Side-chain preferences of a nanobody against an anti-sigma factor antagonist

The surface that this nanobody covers on its target, a bacterial anti-sigma factor antagonist, consists mainly of one face of a helix and the neighbouring N-terminal strand. It mixes aromatic side chains with acidic and basic ones. All structures and binding outcomes described here are computed, and none comes from an assay.

The target sequence is: MNYEVTEENGVTCIKINLKRATVDVVKEFKAFLFDIIDNQQKKKIILDLSNVEFVDSSFLGAVVSGLKKVTSIKGDIKVVELQPPVRAMFELTRLYKVFEIFDNKQDAINSF

The starting nanobody is: EVQLVESGGGLVQAGGSLRLSCAASGFTDKDHYIGWYRQAPGKQRVVVASIFPSGSTMYANSVKGRFTISRDNAKNTVYLQMNSLKPEDTAVYYCARGKERGEDYEWSWGQGTQVTVSS

Backbone model:
Amino acid sequence: MNYEVTEENGVTCIKINLKRATVDVVKEFKAFLFDIIDNQQKKKIILDLSNVEFVDSSFLGAVVSGLKKVTSIKGDIKVVELQPPVRAMFELTRLYKVFEIFDNKQDAINSF
Amino acid sequence: EVQLVESGGGLVQAGGSLRLSCAASGFTDKDHYIGWYRQAPGKQRVVVASIFPSGSTMYANSVKGRFTISRDNAKNTVYLQMNSLKPEDTAVYYCARGKERGEDYEWSWGQGTQVTVSS
């Protein structure tokens, strides 16, 4: 199971169960994420990257596309539990300006 | 234009089984997302089961272990096998297909099929 979805206090938590989140999974991930936003109408989303050791620009682009979509319905995607290499990628690409990033899931849940 | 037609619904006793079919016209399901959703009277439509292009599946917690989604690409049909049915499974069941279009997804929906589980 590449993705685990849980609900806590009205917040949808998506855990990515991949060590590498790259172009190979983008098509599947976009379908999964867009269903959650478009068809399930989830507006408060946490993306848990705690198991992810590497991301590429294609995967990050898919996450940004999801953020644009959920923002159009007045929601948000927050990111939690970045491992150091992935955090460096968020910093290098300046995605910390676009996403709220938390060190732990509970703080992200409470911020909604 | 893509058409999705659900079938296989009906009245069944609690503990029974049904198999829903989602037949698609004019395309293959292999490279698309397919989901089954249900809507109980007066409630919001919710996802029940999903099958991704990779063949990976996901299930709502309420149906995990009881429902199985599968696809038959030769017949352009996705199935939902529903076992150990409970009265709370009573709903109209819909299938939907997601097709990538630019940066977004285009969703196509079927008309729904009624499932009623009596106690």

Residues are numbered sequentially along each chain, not by an antibody scheme. The starting design serves as the current lead until a variant surpasses it.

The first step changes S to N at position 56 in CDR2, where serine only grazes target E28. Predicted binding shows a gain over the current lead, and the mutation is kept. Asparagine both hydrogen-bonds to E28 and rests against it, probably because its amide reaches further than the serine hydroxyl.

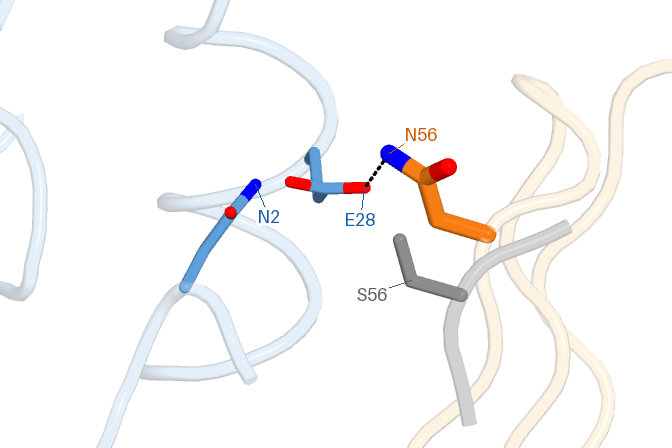
S to N at position 56, with the old side chain in gray, the new one in orange, and target N2 and E28 in blue. Each close-up shows one of several predicted models, with close polar atoms joined by dashes; some don't hold up in repeat predictions, and the text doesn't count them.

Next comes Y to M at position 105 in CDR3, whose ring lies against target K30, A31 and F34. The mutation leaves the nanobody a stronger predicted binder and is carried forward. Methionine keeps A31 and F34 but gives up K30. This largely nonpolar patch may prefer a side chain without a hydroxyl, although the contacts alone do not explain the gain.

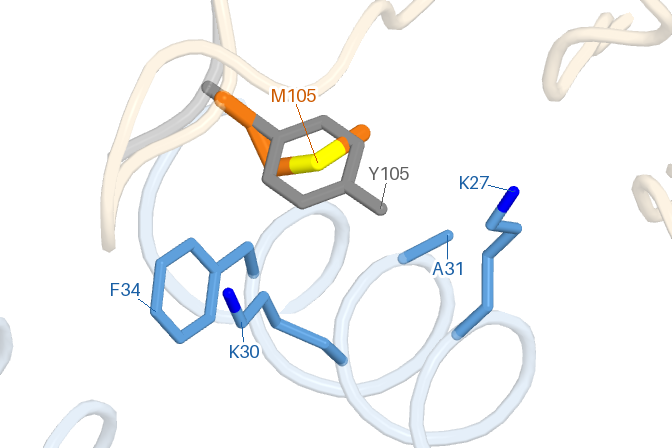
Y to M at position 105, with target K27, K30, A31 and F34.

The following step changes P to S at position 53 in CDR2, where proline leans on target K27. In the model this helps binding, so serine joins the current lead. It scarcely reaches K27, but binder D31 now forms a salt bridge with that lysine. Removing the rigid proline may let the neighbouring loops settle differently.

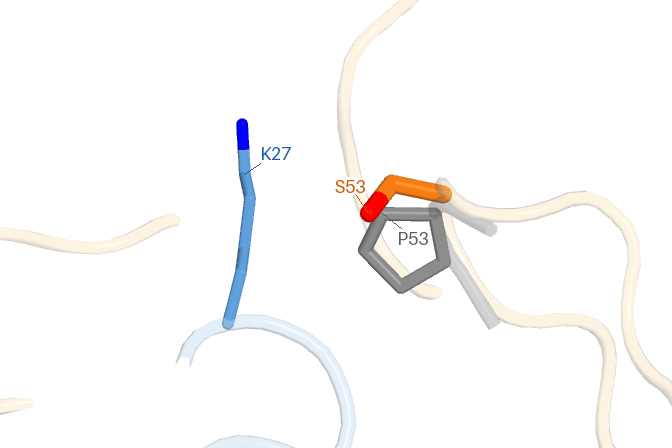
P to S at position 53, beside target K27.

The mutation M to N at position 58 replaces a CDR2 side chain that contacts target M1, Y3 and F32. Predicted affinity declines, and methionine stays. Asparagine retains M1 and F32 but not Y3, while binder F52 loses its contact with F32. In this background, the shorter, polar residue seems to fill the hydrophobic corner less well.

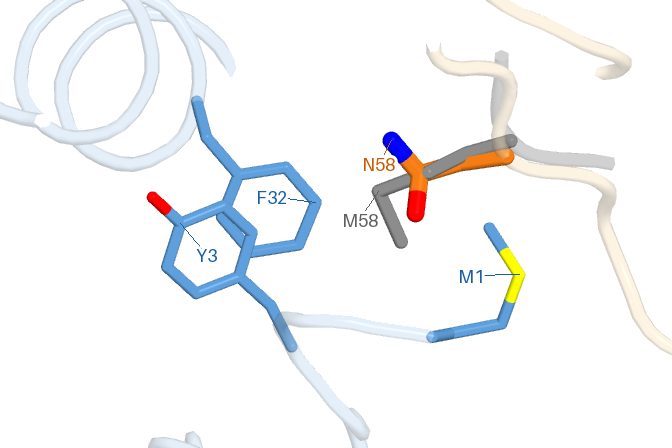
M to N at position 58, with target M1, Y3 and F32.

In CDR1, Y to D at position 33 removes a ring that sits on target A31 and D35. Modelling suggests that the binder loses a great deal of affinity, and the variant is set aside. Aspartate makes no lasting contact, and binder M58 separates from target M1. The likely costs are the lost ring surface and a negative charge near D35.

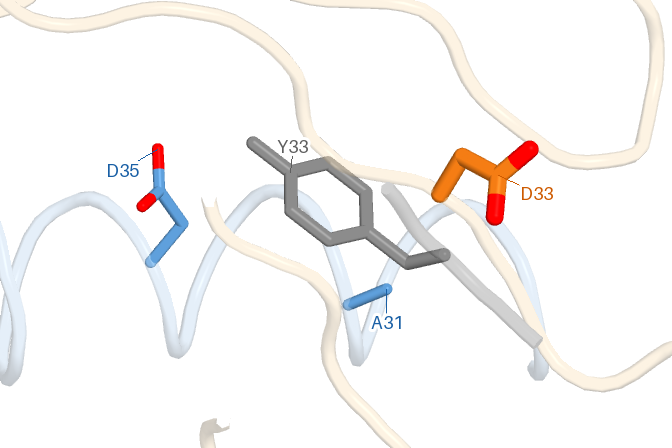
Y to D at position 33, with target A31 and D35.

A combined step introduces I to V at position 34, N to S at position 56 and M to N at position 58. Binder I34, in CDR1, has no stable target contact, while N56 engages target E28 and M58 meets target M1, Y3 and F32. The computed result is a loss relative to the current lead, and none is kept. Valine also stays off the target, serine hydrogen-bonds to E28 without packing against it, and N58 only brushes methionine's former partners. Looser CDR2 packing is a plausible cause, though the contributions cannot be separated here.

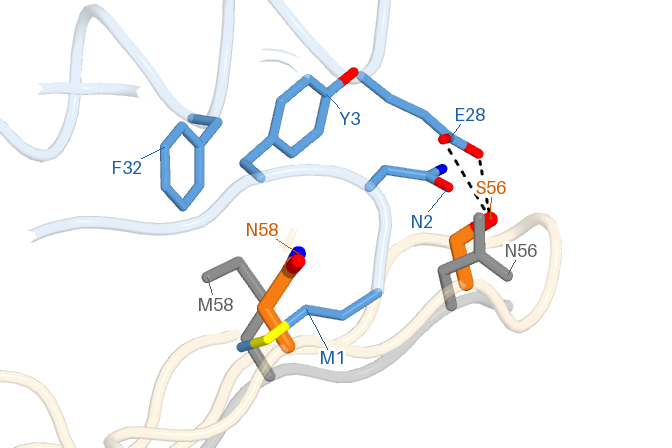
M to N at position 58 and N to S at position 56, with target M1, N2, Y3, E28 and F32.

The next mutation is F to R at position 52, a CDR2 ring lodged against target E28, A31 and F32. It leaves a far weaker predicted binder and is discarded. The variant cannot be placed reliably on the target, so its contacts are unknown. Presumably a flexible, charged chain cannot replace the ring, even with acidic E28 nearby.

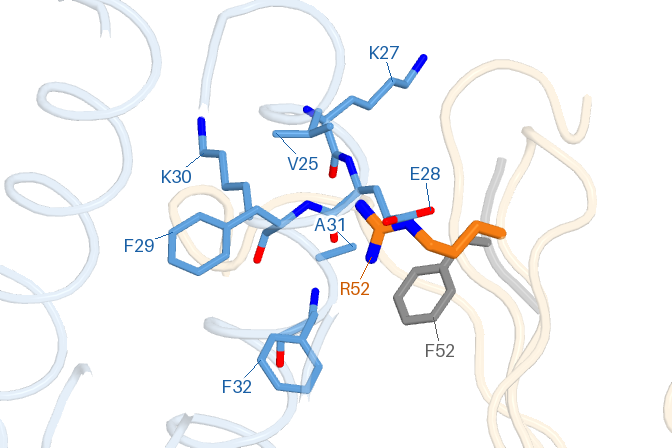
F to R at position 52, laid onto the earlier design's pose near target E28, A31 and F32.

In CDR3, W to N at position 107 replaces an indole that spans target F34, D35, D38 and N39 and hydrogen-bonds to D38. This greatly hurts modelled binding, so tryptophan remains. No trustworthy bound arrangement emerges. Asparagine can donate a hydrogen bond, but is probably too small to cover this stretch of helix.

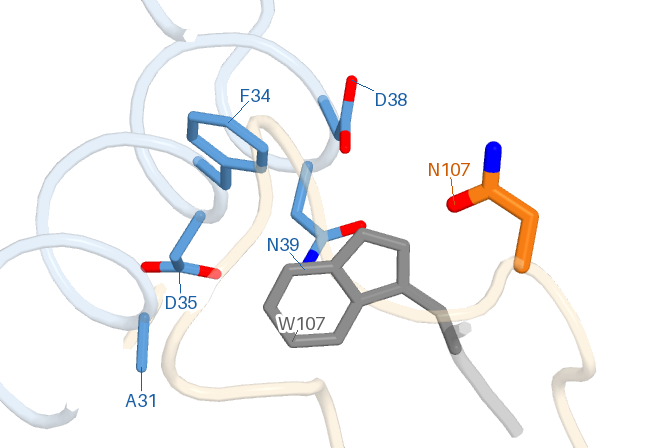
W to N at position 107, laid onto the earlier design's pose near target F34, D35, D38 and N39.

Another step changes W to R at position 107, replacing the same helix contacts and the bond to target D38. Expected affinity falls far below that of the current lead, which is unchanged, and the binding geometry is again uncertain. Arginine offers length and a charge complementary to target D35 and D38, which suggests that the broad, flat ring is what matters.

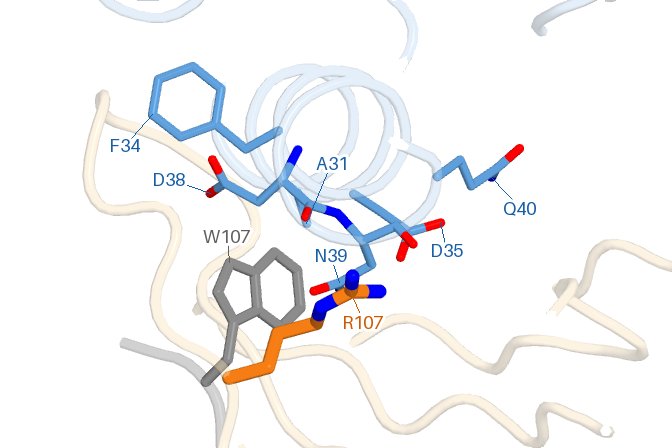
W to R at position 107, laid onto the earlier design's pose near target F34, D35, D38 and Q40.

The mutation N to G at position 56 removes the amide that packs and hydrogen-bonds with target E28. Modelling indicates a large loss of affinity, and asparagine is retained. Glycine has no persistent target contact. Since the original serine also made little contact, added loop flexibility may contribute to the size of the loss.

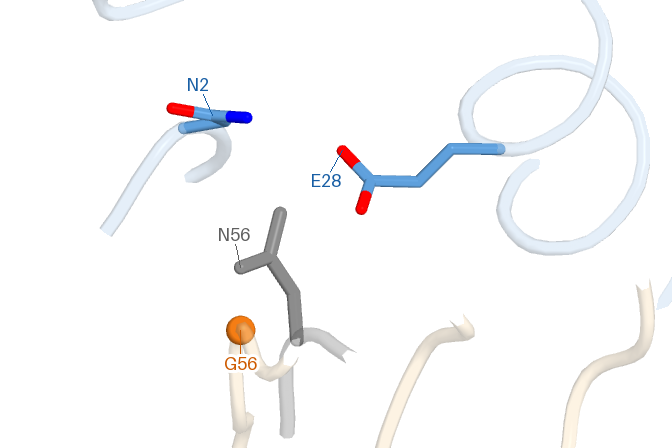
N to G at position 56, with target N2 and E28.

The next step combines D to V at position 29, M to N at position 58 and M to F at position 105. Binder D29, in CDR1, makes no consistent target contact, M58 lies against target M1, Y3 and F32, and M105 against target A31 and F34. The prediction is a gain in binding, and this variant becomes the current lead.

Valine remains off the target. N58 touches M1 and Y3 and hydrogen-bonds to the Y3 backbone, while F105 adds packing against target K30. Elsewhere, binder Y33 reaches target F32 and binder F52 reaches target Y3, but binder D31 loses its salt bridge and binder N56 its packing on E28. No single mutation can be credited. Because asparagine at position 58 was unfavourable alone, its companions may either outweigh it or change how it sits.

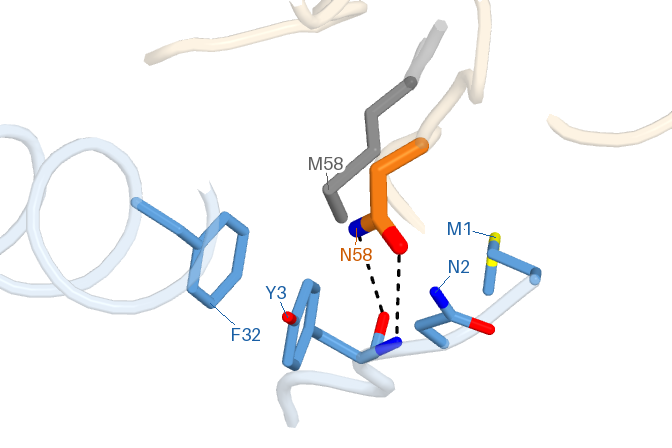
M to N at position 58, with target M1, N2, Y3 and F32.

The mutation Y to W at position 33 enlarges a ring that contacts target A31, F32 and D35 and hydrogen-bonds to D35. It yields a much weaker predicted binder and is not kept. Tryptophan still meets A31 and D35 but loses F32 and the hydrogen bond, although binder Y37 gains a bond to target N39. The site appears to need tyrosine's shape and hydroxyl as well as aromaticity.

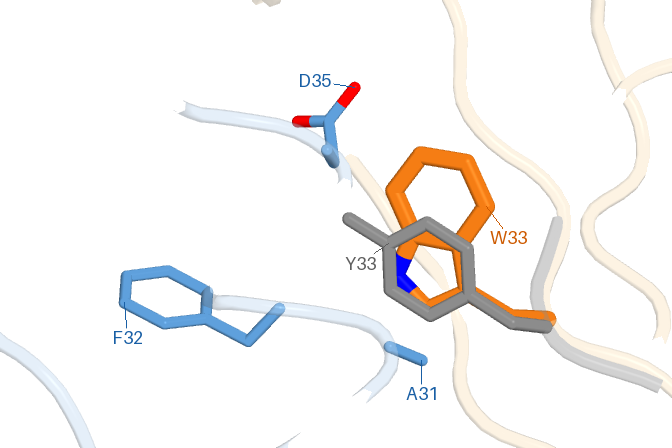
Y to W at position 33, with target A31, F32 and D35.

Next, F to N at position 52 replaces the ring now resting on target Y3, E28 and F32. This severely hurts computed binding, and phenylalanine stays. Asparagine touches only E28, binder N56 loses its hydrogen bond to that residue, and binder N58 stops packing against Y3. The ring therefore seems to support the neighbouring CDR2 contacts as well as its own.

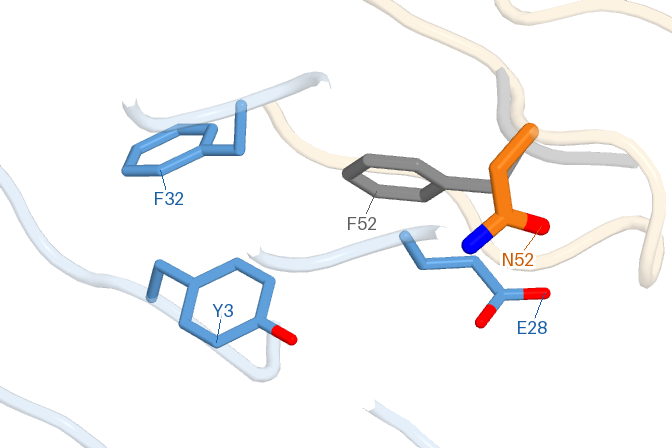
F to N at position 52, with target Y3, E28 and F32.

The mutation S to Q at position 53 lengthens a residue that only skims target K27. Predicted affinity shows no real departure from the current lead, which keeps serine. Glutamine likewise hardly meets K27, though binder N58 picks up target F32. The position probably has room for either polar side chain.

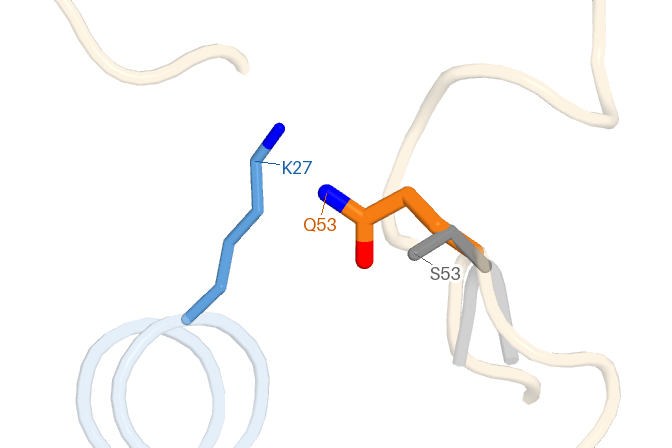
S to Q at position 53, beside target K27.

Another step joins S to L at position 53, N to D at position 56 and E to D at position 100. Beforehand, S53 grazes target K27, N56 hydrogen-bonds to target E28, and E100 in CDR3 packs and forms a salt bridge with target K30. Modelling suggests that the binder loses affinity, so none is adopted. Leucine lies against K27 and E28, and D100 preserves the K30 interactions. D56 bonds to target N2 but places its negative charge near E28. Binder N58 loses its hold on target Y3, while binder G102 and D104 add contacts with target K30 and K69, respectively. Repulsion and the loosened strand contact may outweigh these additions, but no mutation is isolated.

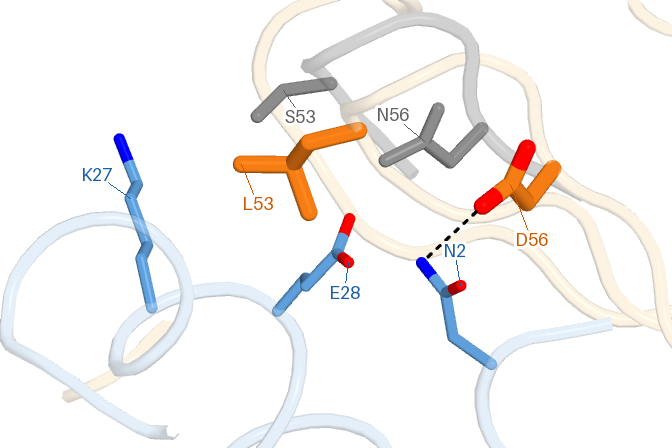
N to D at position 56 and S to L at position 53, with target N2, K27 and E28.

In CDR2, S to K at position 50 replaces a small residue in marginal contact with target D35. The computed result is a large loss relative to the current lead, and serine is retained. Lysine forms a salt bridge with D35 and lies on target F32, yet binder F52 and N58 both stop packing against target Y3. Its bulk may push CDR2 away from the strand.

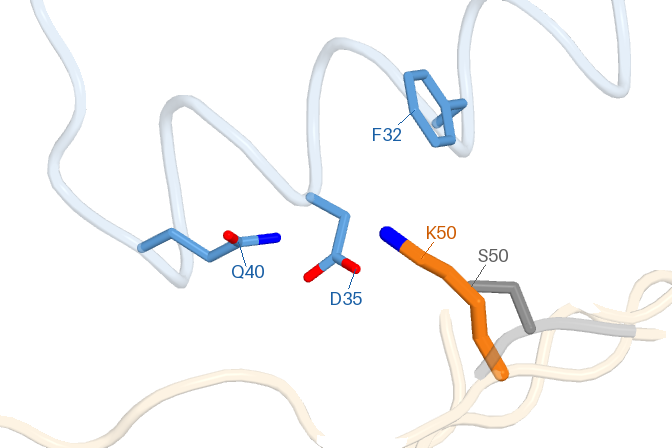
S to K at position 50, with target F32, D35 and Q40.

The best design of the series carries D to V at position 29, P to S at position 53, S to N at position 56, M to N at position 58 and Y to F at position 105. It is predicted to bind far better than the start, with a confidently modelled interface.

Its sequence is: EVQLVESGGGLVQAGGSLRLSCAASGFTVKDHYIGWYRQAPGKQRVVVASIFSSGNTNYANSVKGRFTISRDNAKNTVYLQMNSLKPEDTAVYYCARGKERGEDFEWSWGQGTQVTVSS

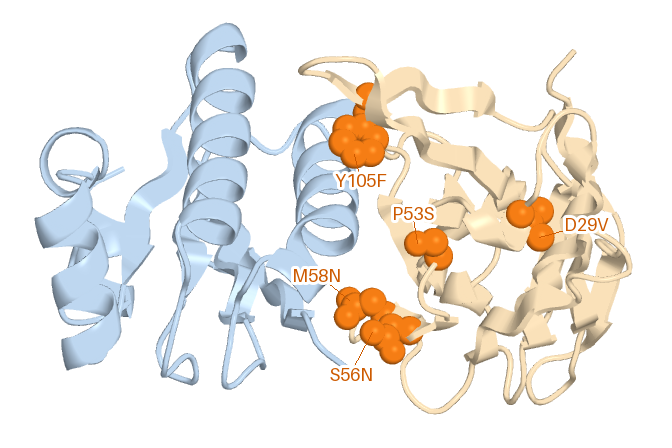
The whole final complex, with the target in pale blue, the binder in pale orange and the side chains that differ from the start as orange spheres.

Against this target, the predictions favour a binder built around specific aromatic residues: tyrosine at position 33 bonding to target D35, phenylalanine at 52 against target Y3, E28 and F32, and tryptophan at 107 along the helix. They also favour a neutral amide at 56 for target E28 and a hydrophobic side chain at 105 over target A31 and F34. Position 53 accepts serine or glutamine, whereas asparagine at 58 appears in an improved design only alongside V29 and F105. The models disfavour replacing the rings at 33, 52 or 107, placing glycine or possibly an acid at 56, and putting lysine at 50. In these predictions, a complementary charge does not make up for disturbed aromatic packing.